Side-chain swaps in an antibody Fv modelled against an HNH domain-containing protein

The target was an HNH domain-containing protein from Gammaproteobacteria: MTGPRGAPPDGAGPAPDAAGPSADTCALCGRHPVQTTRHHLIPRRTHRLKRIRRQFDRQTRLGRLLALCRPCHKQIHALIDEKTLAERYNSAAALLSHPEVARFVGWIADKPPGFVPRTRKPKR

The starting antibody Fv was: VH: EVQLVQSGAEVKKPGESLKISCKGSGYTDTNFSIGWVRQMPGKGLEWMGIIYLKKGTTRYSPSFQGQVTISADKSITTAYLQWSSLKASDTAMYYCARVPGPMTYPGFHLWGQGTLVTVSS VL: DIVMTQTPLSSPVTLGQPASISCRSSQSLLYSYGIYSLSWLQQRPGQPPRLLIYEAFLRASGVPDRFSGSGAGTDFTLKISRVEAEDVGVYYCMQSLQGPITFGGGTKVEIK

Backbone model:
Amino acid sequence: MTGPRGAPPDGAGPAPDAAGPSADTCALCGRHPVQTTRHHLIPRRTHRLKRIRRQFDRQTRLGRLLALCRPCHKQIHALIDEKTLAERYNSAAALLSHPEVARFVGWIADKPPGFVPRTRKPKR
Amino acid sequence: EVQLVQSGAEVKKPGESLKISCKGSGYTDTNFSIGWVRQMPGKGLEWMGIIYLKKGTTRYSPSFQGQVTISADKSITTAYLQWSSLKASDTAMYYCARVPGPMTYPGFHLWGQGTLVTVSS
Amino acid sequence: DIVMTQTPLSSPVTLGQPASISCRSSQSLLYSYGIYSLSWLQQRPGQPPRLLIYEAFLRASGVPDRFSGSGAGTDFTLKISRVEAEDVGVYYCMQSLQGPITFGGGTKVEIK
Repeated sequence: MTGPRGAPPDGAGPAPDAAGPSADTCALCGRHPVQTTRHHLIPRRTHRLKRIRRQFDRQTRLGRLLALCRPCHKQIHALIDEKTLAERYNSAAALLSHPEVARFVGWIADKPPGFVPRTRKPKR
Repeated sequence: EVQLVQSGAEVKKPGESLKISCKGSGYTDTNFSIGWVRQMPGKGLEWMGIIYLKKGTTRYSPSFQGQVTISADKSITTAYLQWSSLKASDTAMYYCARVPGPMTYPGFHLWGQGTLVTVSS
Repeated sequence: DIVMTQTPLSSPVTLGQPASISCRSSQSLLYSYGIYSLSWLQQRPGQPPRLLIYEAFLRASGVPDRFSGSGAGTDFTLKISRVEAEDVGVYYCMQSLQGPITFGGGTKVEIK
């Protein structure tokens, strides 16, 4: 299940500072401008789980979305299963506390906004 | 076990310079920010500024702009706060605190133990 | 600057009873869909601040479930369901939506 359809953040919402959030800034790596997708912090497939429903009400499960660049969005799903995302990594701060997420995000933060990484290479 | 460890208490005289430090341990990267917060005796918390370790980019509270210098050495994951000429009114507890990532969101998630700075004649 | 107004200034409570602290911001703290950049800090006597709650309702690691946060927009609340002796201290709300990062004036919780 997705959050509110298609709407950008409320126009009466906060005015981010120069490095703050916007619809074209990745909430993890901070690259700007980038094309973003909306990441459900509580992945939709977990909403049927009793533990998740007990922990998060319906508005929270449906409504909490981060704007992420595609590389960051893809990588967090590659590194962390959806149940663990919902239970332990359900915020930007929690995601950035994960060592492998932090390593990838730190690496891609140095790349140009338009950079699209290849599928993860084996280390030499 | 990530932590922020600050340098020890300082007793200084007005006019002296000072540089205090905040060292992060347990981190594998520099994609985070260190903010500095002043707490005057018996008072609340005041944000002084912040540095993004990866790029060295700083931002200051207007109240502290030009009064202090925030810097970092990312090779040792350490941020610094320094004064060129201390005043008695600089007597306070100084905390460093960590924000994950390059922005002020999501706020200070980890705090150092504090450095007491006493400036008196 | 976003002004953070905290009430009450002091909250003496009987051990084992609930406590409630209010924080109001001068403008919305909405960061992204459903995400408010509002944190609650605890400062026990003689100790540094400690994060209790972030994004209005998420408990930080190691924080007991007797602490809960709620609110949206400009109006936020921290609740302690059953106050314990170790909960004595000053509680601050903090907005980190934009710089300068600003704090509420603090609420002293003490046992009466």

Binder residues carry H: for the heavy chain or L: for the light chain, and target residues have no prefix. Numbering runs sequentially along each chain and follows no antibody scheme. All structures and effects described here are a structural model's predictions, plausible but untested.

The site combined a strand surface (Arg38, Leu65, Leu66), helical stretches (including Ala92 to Leu96 and Ala102 to Asp110) and neighbouring loops. CDR-L1 lay along the strand surface, CDR-L2 met Thr60 and Arg64, and the framework residue L:Tyr54 hydrogen-bonded to Ser91. CDR-H3 covered Ala27, Ala92, Ala93 and Leu96, while H:Lys54 formed a salt bridge with Asp110. Each mutant was compared with the parent sequence, meaning the best design up to that point.

Under H:R59N/H:G101I, interaction with the target was predicted to be strongly disfavoured. H:Arg59 in CDR-H2 had no regular partner, and H:Gly101 in CDR-H3 only grazed Leu96. The mutant could not be placed reliably on the target. A branched isoleucine may have crowded the loop, but the two swaps could not be judged separately, and neither was kept.

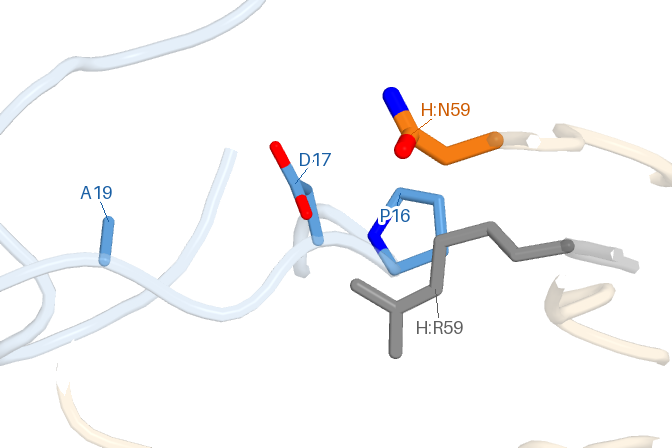
H:R59N near Pro16, Asp17 and Ala19, with the old side chain in gray, the new one in orange and target residues in blue. Each close-up shows one of several predicted models, with close polar atoms joined by dashes; the text goes by what most predictions agree on, which may be fewer bonds.

Predicted binding after H:G101P was far worse than that of the parent sequence. The light contact with Leu96 gave way to an uncertain binding geometry. Glycine allows backbone angles that proline's ring forbids, so the swap may have denied CDR-H3 a shape it needed.

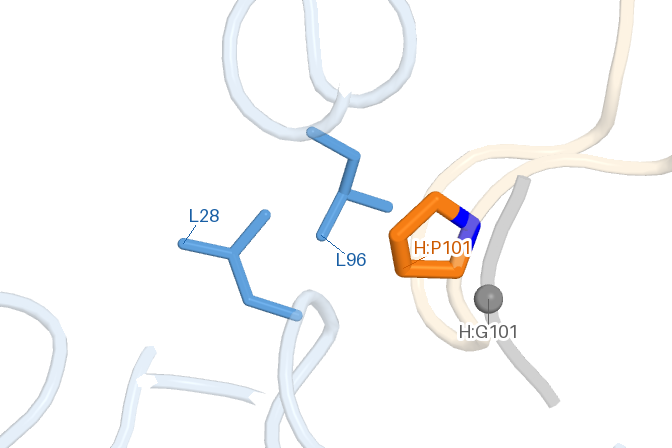
H:G101P laid onto the parent's pose, beside Leu28 and Leu96.

According to the prediction, the H:Y105M mutant bound about as well as the parent sequence, which was retained. The tyrosine in CDR-H3 had rested against Ala92, whereas methionine hardly reached it. The binder shifted, and H:Met103 gained contact with Gly30. The aromatic ring thus seemed dispensable, perhaps because the new packing offset the old.

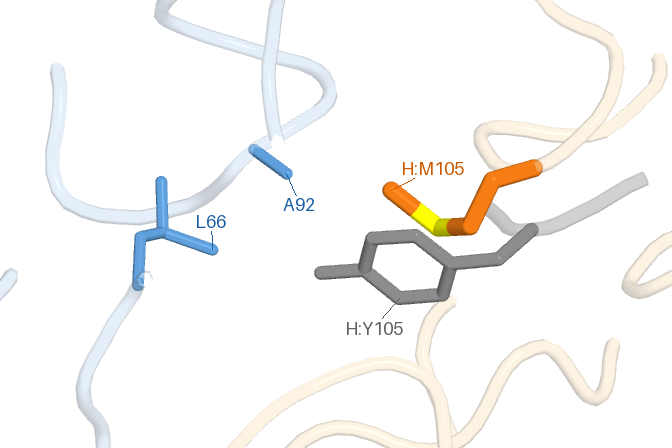
H:Y105M with Leu66 and Ala92 of the target.

Per the model, H:D29L/L:Y33D probably impaired recognition severely, leaving no dependable complex. H:Asp29 in CDR-H1 had only brushed Ala102. L:Tyr33 in CDR-L1 had done much more, packing against Arg38 and Leu65, hydrogen-bonding to Arg38 and pairing its backbone with that of Leu65. Aspartate complements arginine's charge but cannot replace a ring's broad surface. That loss was a plausible cause, although the heavy-chain swap may have contributed.

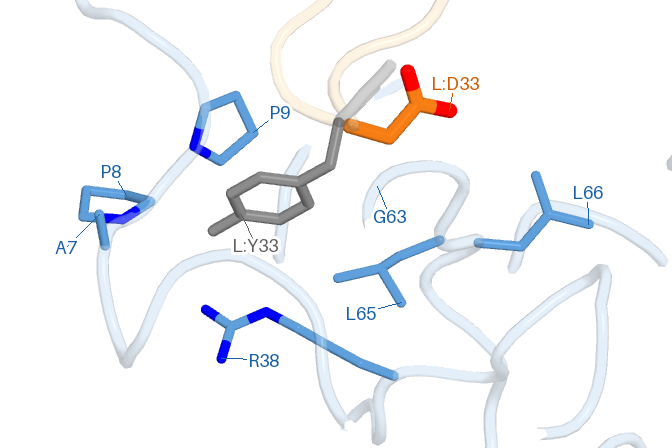
L:Y33D superimposed on the parent's pose, near Arg38, Leu65 and Leu66.

The expected effect of H:P100F/L:G99R on affinity was detrimental. H:Pro100 in CDR-H3 had leaned on Leu96, and phenylalanine reached Ala93 and Ser97 as well. In CDR-L3, arginine met Asp17 where glycine had no stable contact. As the binder moved, H:Met103 reached Gly30 and L:Glu55 hydrogen-bonded to the Ala92 backbone, but L:Tyr54 lost its bond to Ser91. Added contacts therefore did not guarantee a better design.

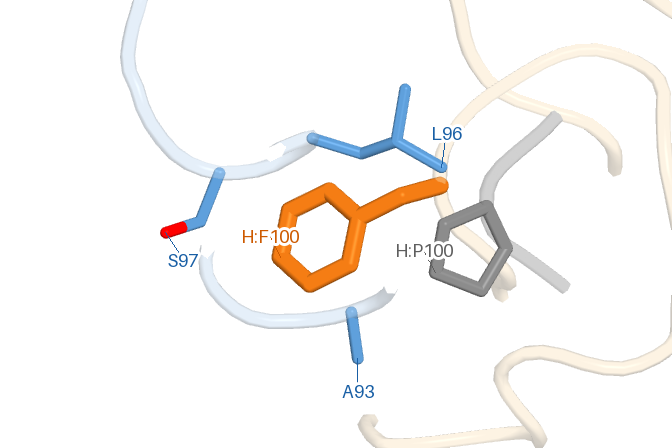
H:P100F beside Ala93, Leu96 and Ser97.

Under H:P100L alone, the modelled interaction was disfavoured. Leucine kept the Leu96 contact and added Ser97, and the repositioned binder brought H:Lys55 against Asp110 and H:Met103 against Gly30. These gains did not explain the decline. One inference, consistent with the phenylalanine mutant too, was that proline's compact, rigid ring served the loop better than extra hydrophobic bulk.

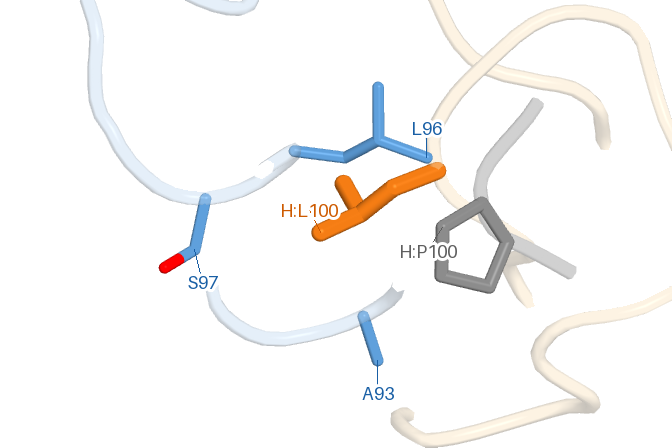
H:P100L with Ala93, Leu96 and Ser97.

Computed binding after H:Y105R/L:Y33F fell far below that of the parent sequence, and no trustworthy arrangement emerged. Arginine put a charge where H:Tyr105 had faced the nonpolar Ala92. Phenylalanine kept the ring of L:Tyr33 but removed the hydroxyl available for bonding to Arg38. Either swap could have been responsible.

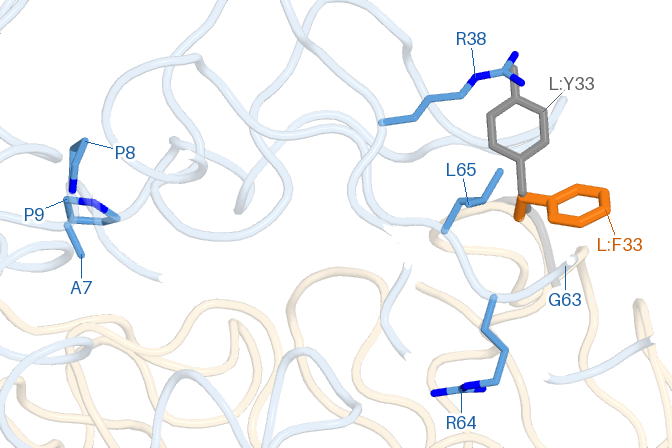
L:Y33F near Arg38, Arg64 and Leu65.

According to the prediction, the H:G101K mutant bound far worse than the parent sequence. Its position on the target was unresolved. Where glycine had sat at the edge of Leu96, lysine probably introduced both unwanted length and a charge among largely nonpolar neighbours.

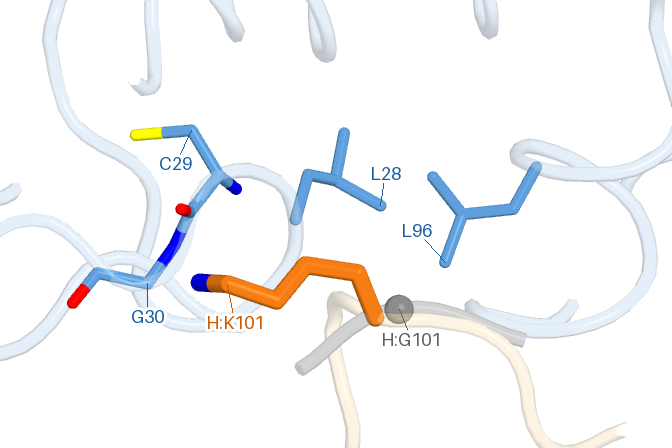
H:G101K laid onto the parent's pose, with Leu28, Cys29, Gly30 and Leu96.

Per the model, L:E55W probably did great harm to recognition. L:Glu55 in CDR-L2 had formed a salt bridge with Arg64, and with tryptophan there the model found no convincing fit. This single swap suggested that the position needed its negative charge, could not hold a large ring, or both.

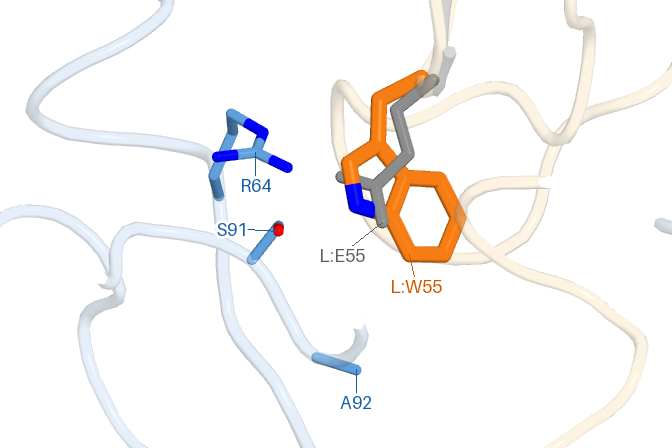
L:E55W overlaid on the parent's pose, beside Arg64, Ser91 and Ala92.

The predicted effect of H:G101L on affinity was strongly detrimental. Leucine might seem a natural partner for Leu96, which glycine had scarcely touched, yet no reliable complex formed. With proline, lysine and leucine each failing alone, the likeliest reading was that the loop depended on glycine's small size or backbone freedom.

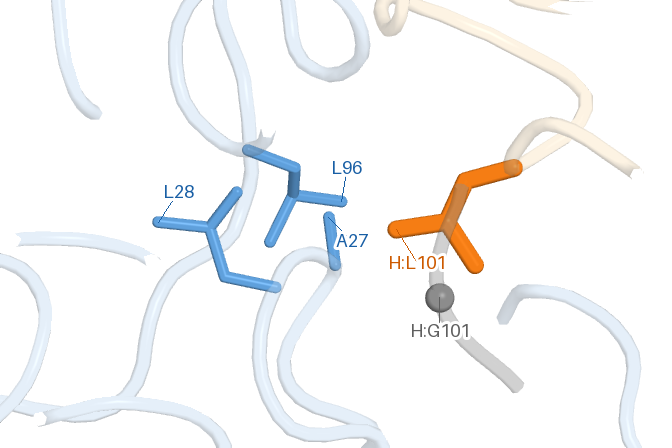
H:G101L placed on the parent's pose, near Ala27, Leu28 and Leu96.

Under L:F57L/L:P100R, interaction was predicted to be disfavoured. L:Phe57 in CDR-L2 had covered Thr60 and Arg64, and the smaller leucine held neither. Position L:100 in CDR-L3 had no lasting target contact as proline or arginine. The binder shifted, bringing L:Glu55 against Ser91 and breaking the hydrogen bond from L:Tyr54. The cost could have come from lost packing or from an altered CDR-L3.

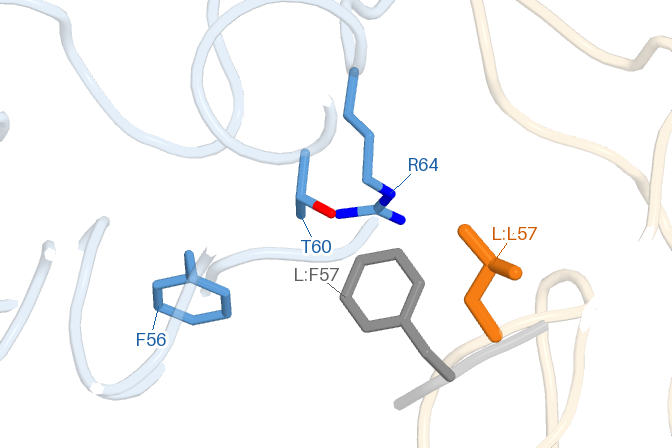
L:F57L with Phe56, Thr60 and Arg64.

Modelled binding after H:D29Y/L:S32K was much poorer than that of the parent sequence. H:Asp29 had lain just within reach of Ala102, and L:Ser32 in CDR-L1 had hydrogen-bonded to the Leu65 backbone. Both replacements were larger, but the complex was too uncertain to show whether either had been accommodated.

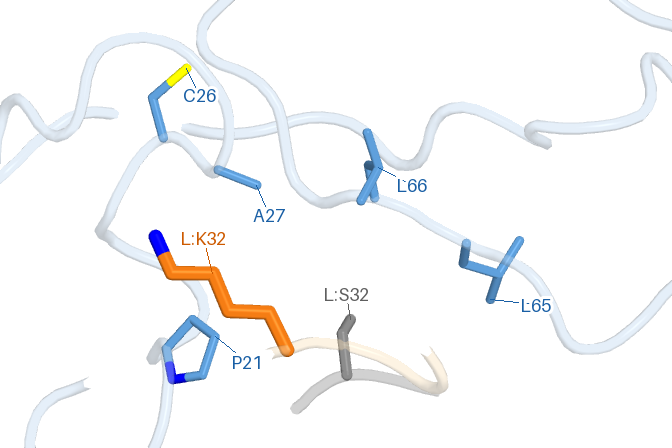
L:S32K near Pro21, Ala27, Leu65 and Leu66.

According to the prediction, the L:L29Y mutant bound far worse than the parent sequence. L:Leu29 had no steady partner on the target and the mutant had no clear placement, so contacts offered no explanation. A hydrophobic residue here commonly anchors CDR-L1 in its own domain, and tyrosine may have distorted the loop that presented L:Tyr33.

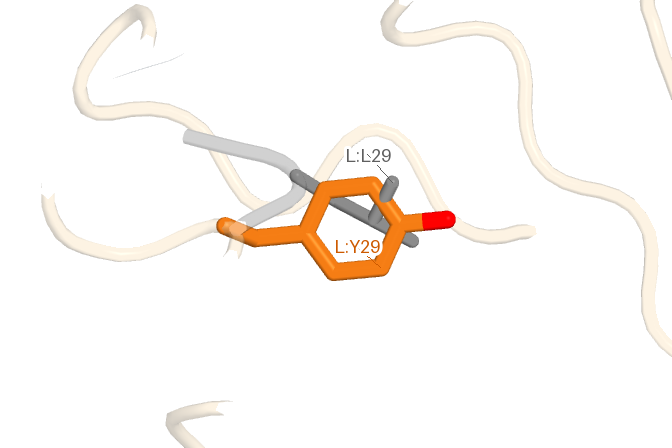
L:L29Y laid onto the parent's pose, with no target residue close enough to be drawn.

Per the model, H:S33W/L:F57L probably enhanced recognition, and this mutant became the parent sequence. H:Ser33 in CDR-H1 had made no consistent contact, while tryptophan grazed Pro9. Leucine at L:57 only skimmed Thr60, where phenylalanine had packed against both Thr60 and Arg64. As the binder resettled, H:Pro100 left Leu96, H:Pro106 left Ala93, and L:Ser32 lost its hydrogen bond to Leu65. These contacts did not account for the gain. The earlier decline with L:F57L/L:P100R hinted that tryptophan helped, but neither swap was tested alone.

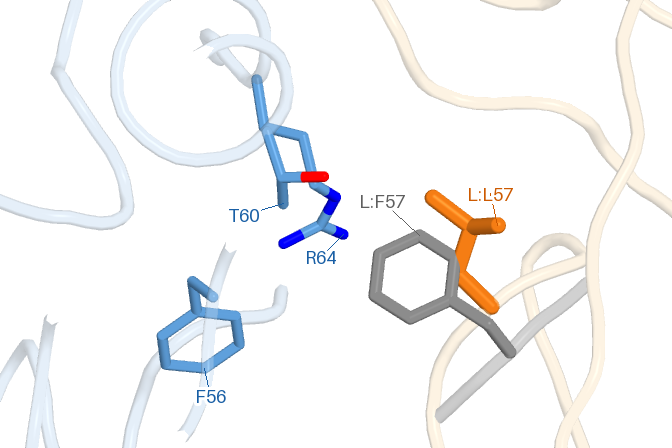
L:F57L, as paired with H:S33W, beside Phe56, Thr60 and Arg64.

The expected effect of L:S32R on affinity was beneficial, and the swap joined the parent sequence. Serine by now only brushed Pro21 and Leu65. Arginine hydrogen-bonded to the Ser22 backbone and lay against Ala23, while a shift brought H:Asp29 onto Gly106 and L:Leu58 onto Phe56. Its long arm, tipped with hydrogen-bond donors, probably suited the backbone of this target loop. Lysine had been tried here on a different parent and alongside H:D29Y, so that result had not ruled out a long, basic side chain.

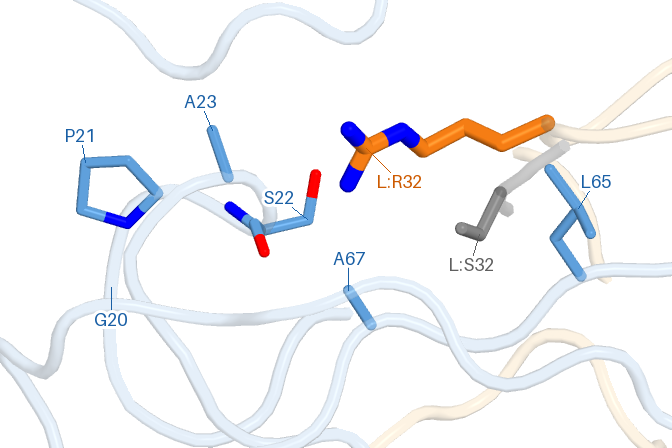
L:S32R with Pro21, Ser22, Ala23 and Leu65.

Under H:Y52I/L:L57N, the computed interaction was heavily disfavoured, with no well-defined complex. H:Tyr52 in CDR-H2 had lightly touched Cys29, and L:Leu57 had skirted Phe56 and Thr60. Such marginal contacts explained little. Losing the ring may have unsettled the heavy-chain loops, or polar asparagine may have suited the Phe56 surroundings poorly.

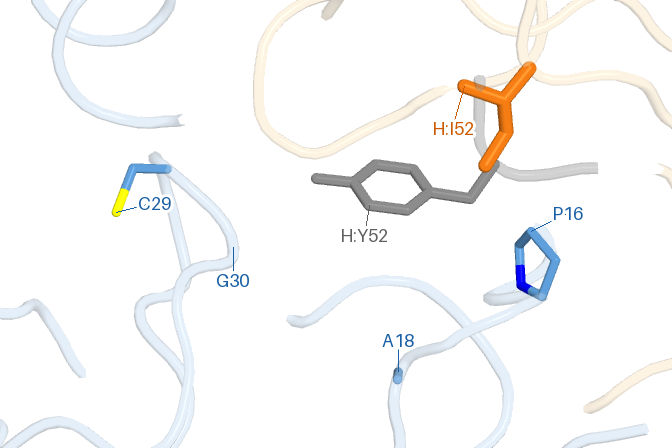
H:Y52I near Pro16, Ala18, Cys29 and Gly30.

Predicted binding after H:D29E/L:L58W was far worse than that of the parent sequence. Glutamate kept the charge of H:Asp29 but traded its packing against Gly106 for glancing contact with Ala102 and Arg103. Tryptophan in CDR-L2 retained leucine's contact with Phe56 and added Arg64. The binder moved, with H:Arg59 meeting Asp17 and L:Tyr33 meeting Leu66. Either larger side chain may have pushed it into a poorer fit, though the contacts did not explain so large a drop.

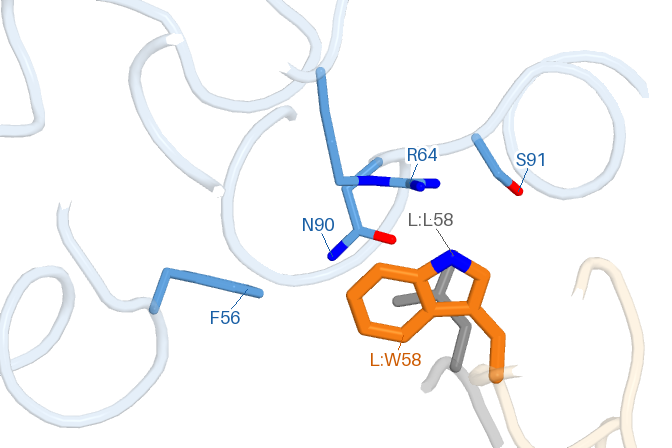
L:L58W beside Phe56, Arg64, Asn90 and Ser91.

The best design overall carried H:S33W/L:S32R/L:F57L, had a confidently modelled interface and was predicted to bind far better than the start: VH: EVQLVQSGAEVKKPGESLKISCKGSGYTDTNFWIGWVRQMPGKGLEWMGIIYLKKGTTRYSPSFQGQVTISADKSITTAYLQWSSLKASDTAMYYCARVPGPMTYPGFHLWGQGTLVTVSS VL: DIVMTQTPLSSPVTLGQPASISCRSSQSLLYRYGIYSLSWLQQRPGQPPRLLIYEALLRASGVPDRFSGSGAGTDFTLKISRVEAEDVGVYYCMQSLQGPITFGGGTKVEIK

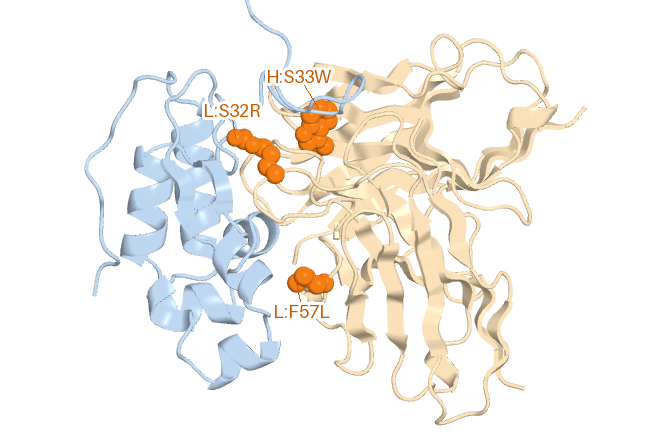
The whole final complex, with the target in pale blue, the binder in pale orange and the side chains that differ from the start as orange spheres.

The predictions favoured a light chain that met the target's strand surface and loops with matched chemistry. Aromatic L:Tyr33 lay against Arg38 and Leu65 and paired with the Leu65 backbone, acidic L:Glu55 bridged to Arg64, L:Tyr54 hydrogen-bonded to Ser91, and hydrophobic L:Leu58 met Phe56. A long hydrogen-bond donor, L:Arg32, reached the Ser22 backbone and gave the only gain traceable to a single swap. Tryptophan at H:33 and leucine at L:57 were favoured as a pair.

In the heavy chain, the predictions favoured an uncharged CDR-H3 stretch built around H:Gly101, with H:Pro100 on Ala93, H:Pro102 on Leu28 to Gly30, H:Met103 on Thr25 and Ala27, and H:Thr104 on Pro16. Around it, H:Asn31 bonded to the Leu28 backbone, H:Asp29 rested on Gly106, and basic H:Lys54 paired with Asp110. They argued against replacing H:Gly101, enlarging H:Pro100, or putting bulky aromatics at L:29 or L:55, and, less directly, against changing L:Tyr33. Preserving loop shape and polar pairings appeared to matter more than simply touching more of the target.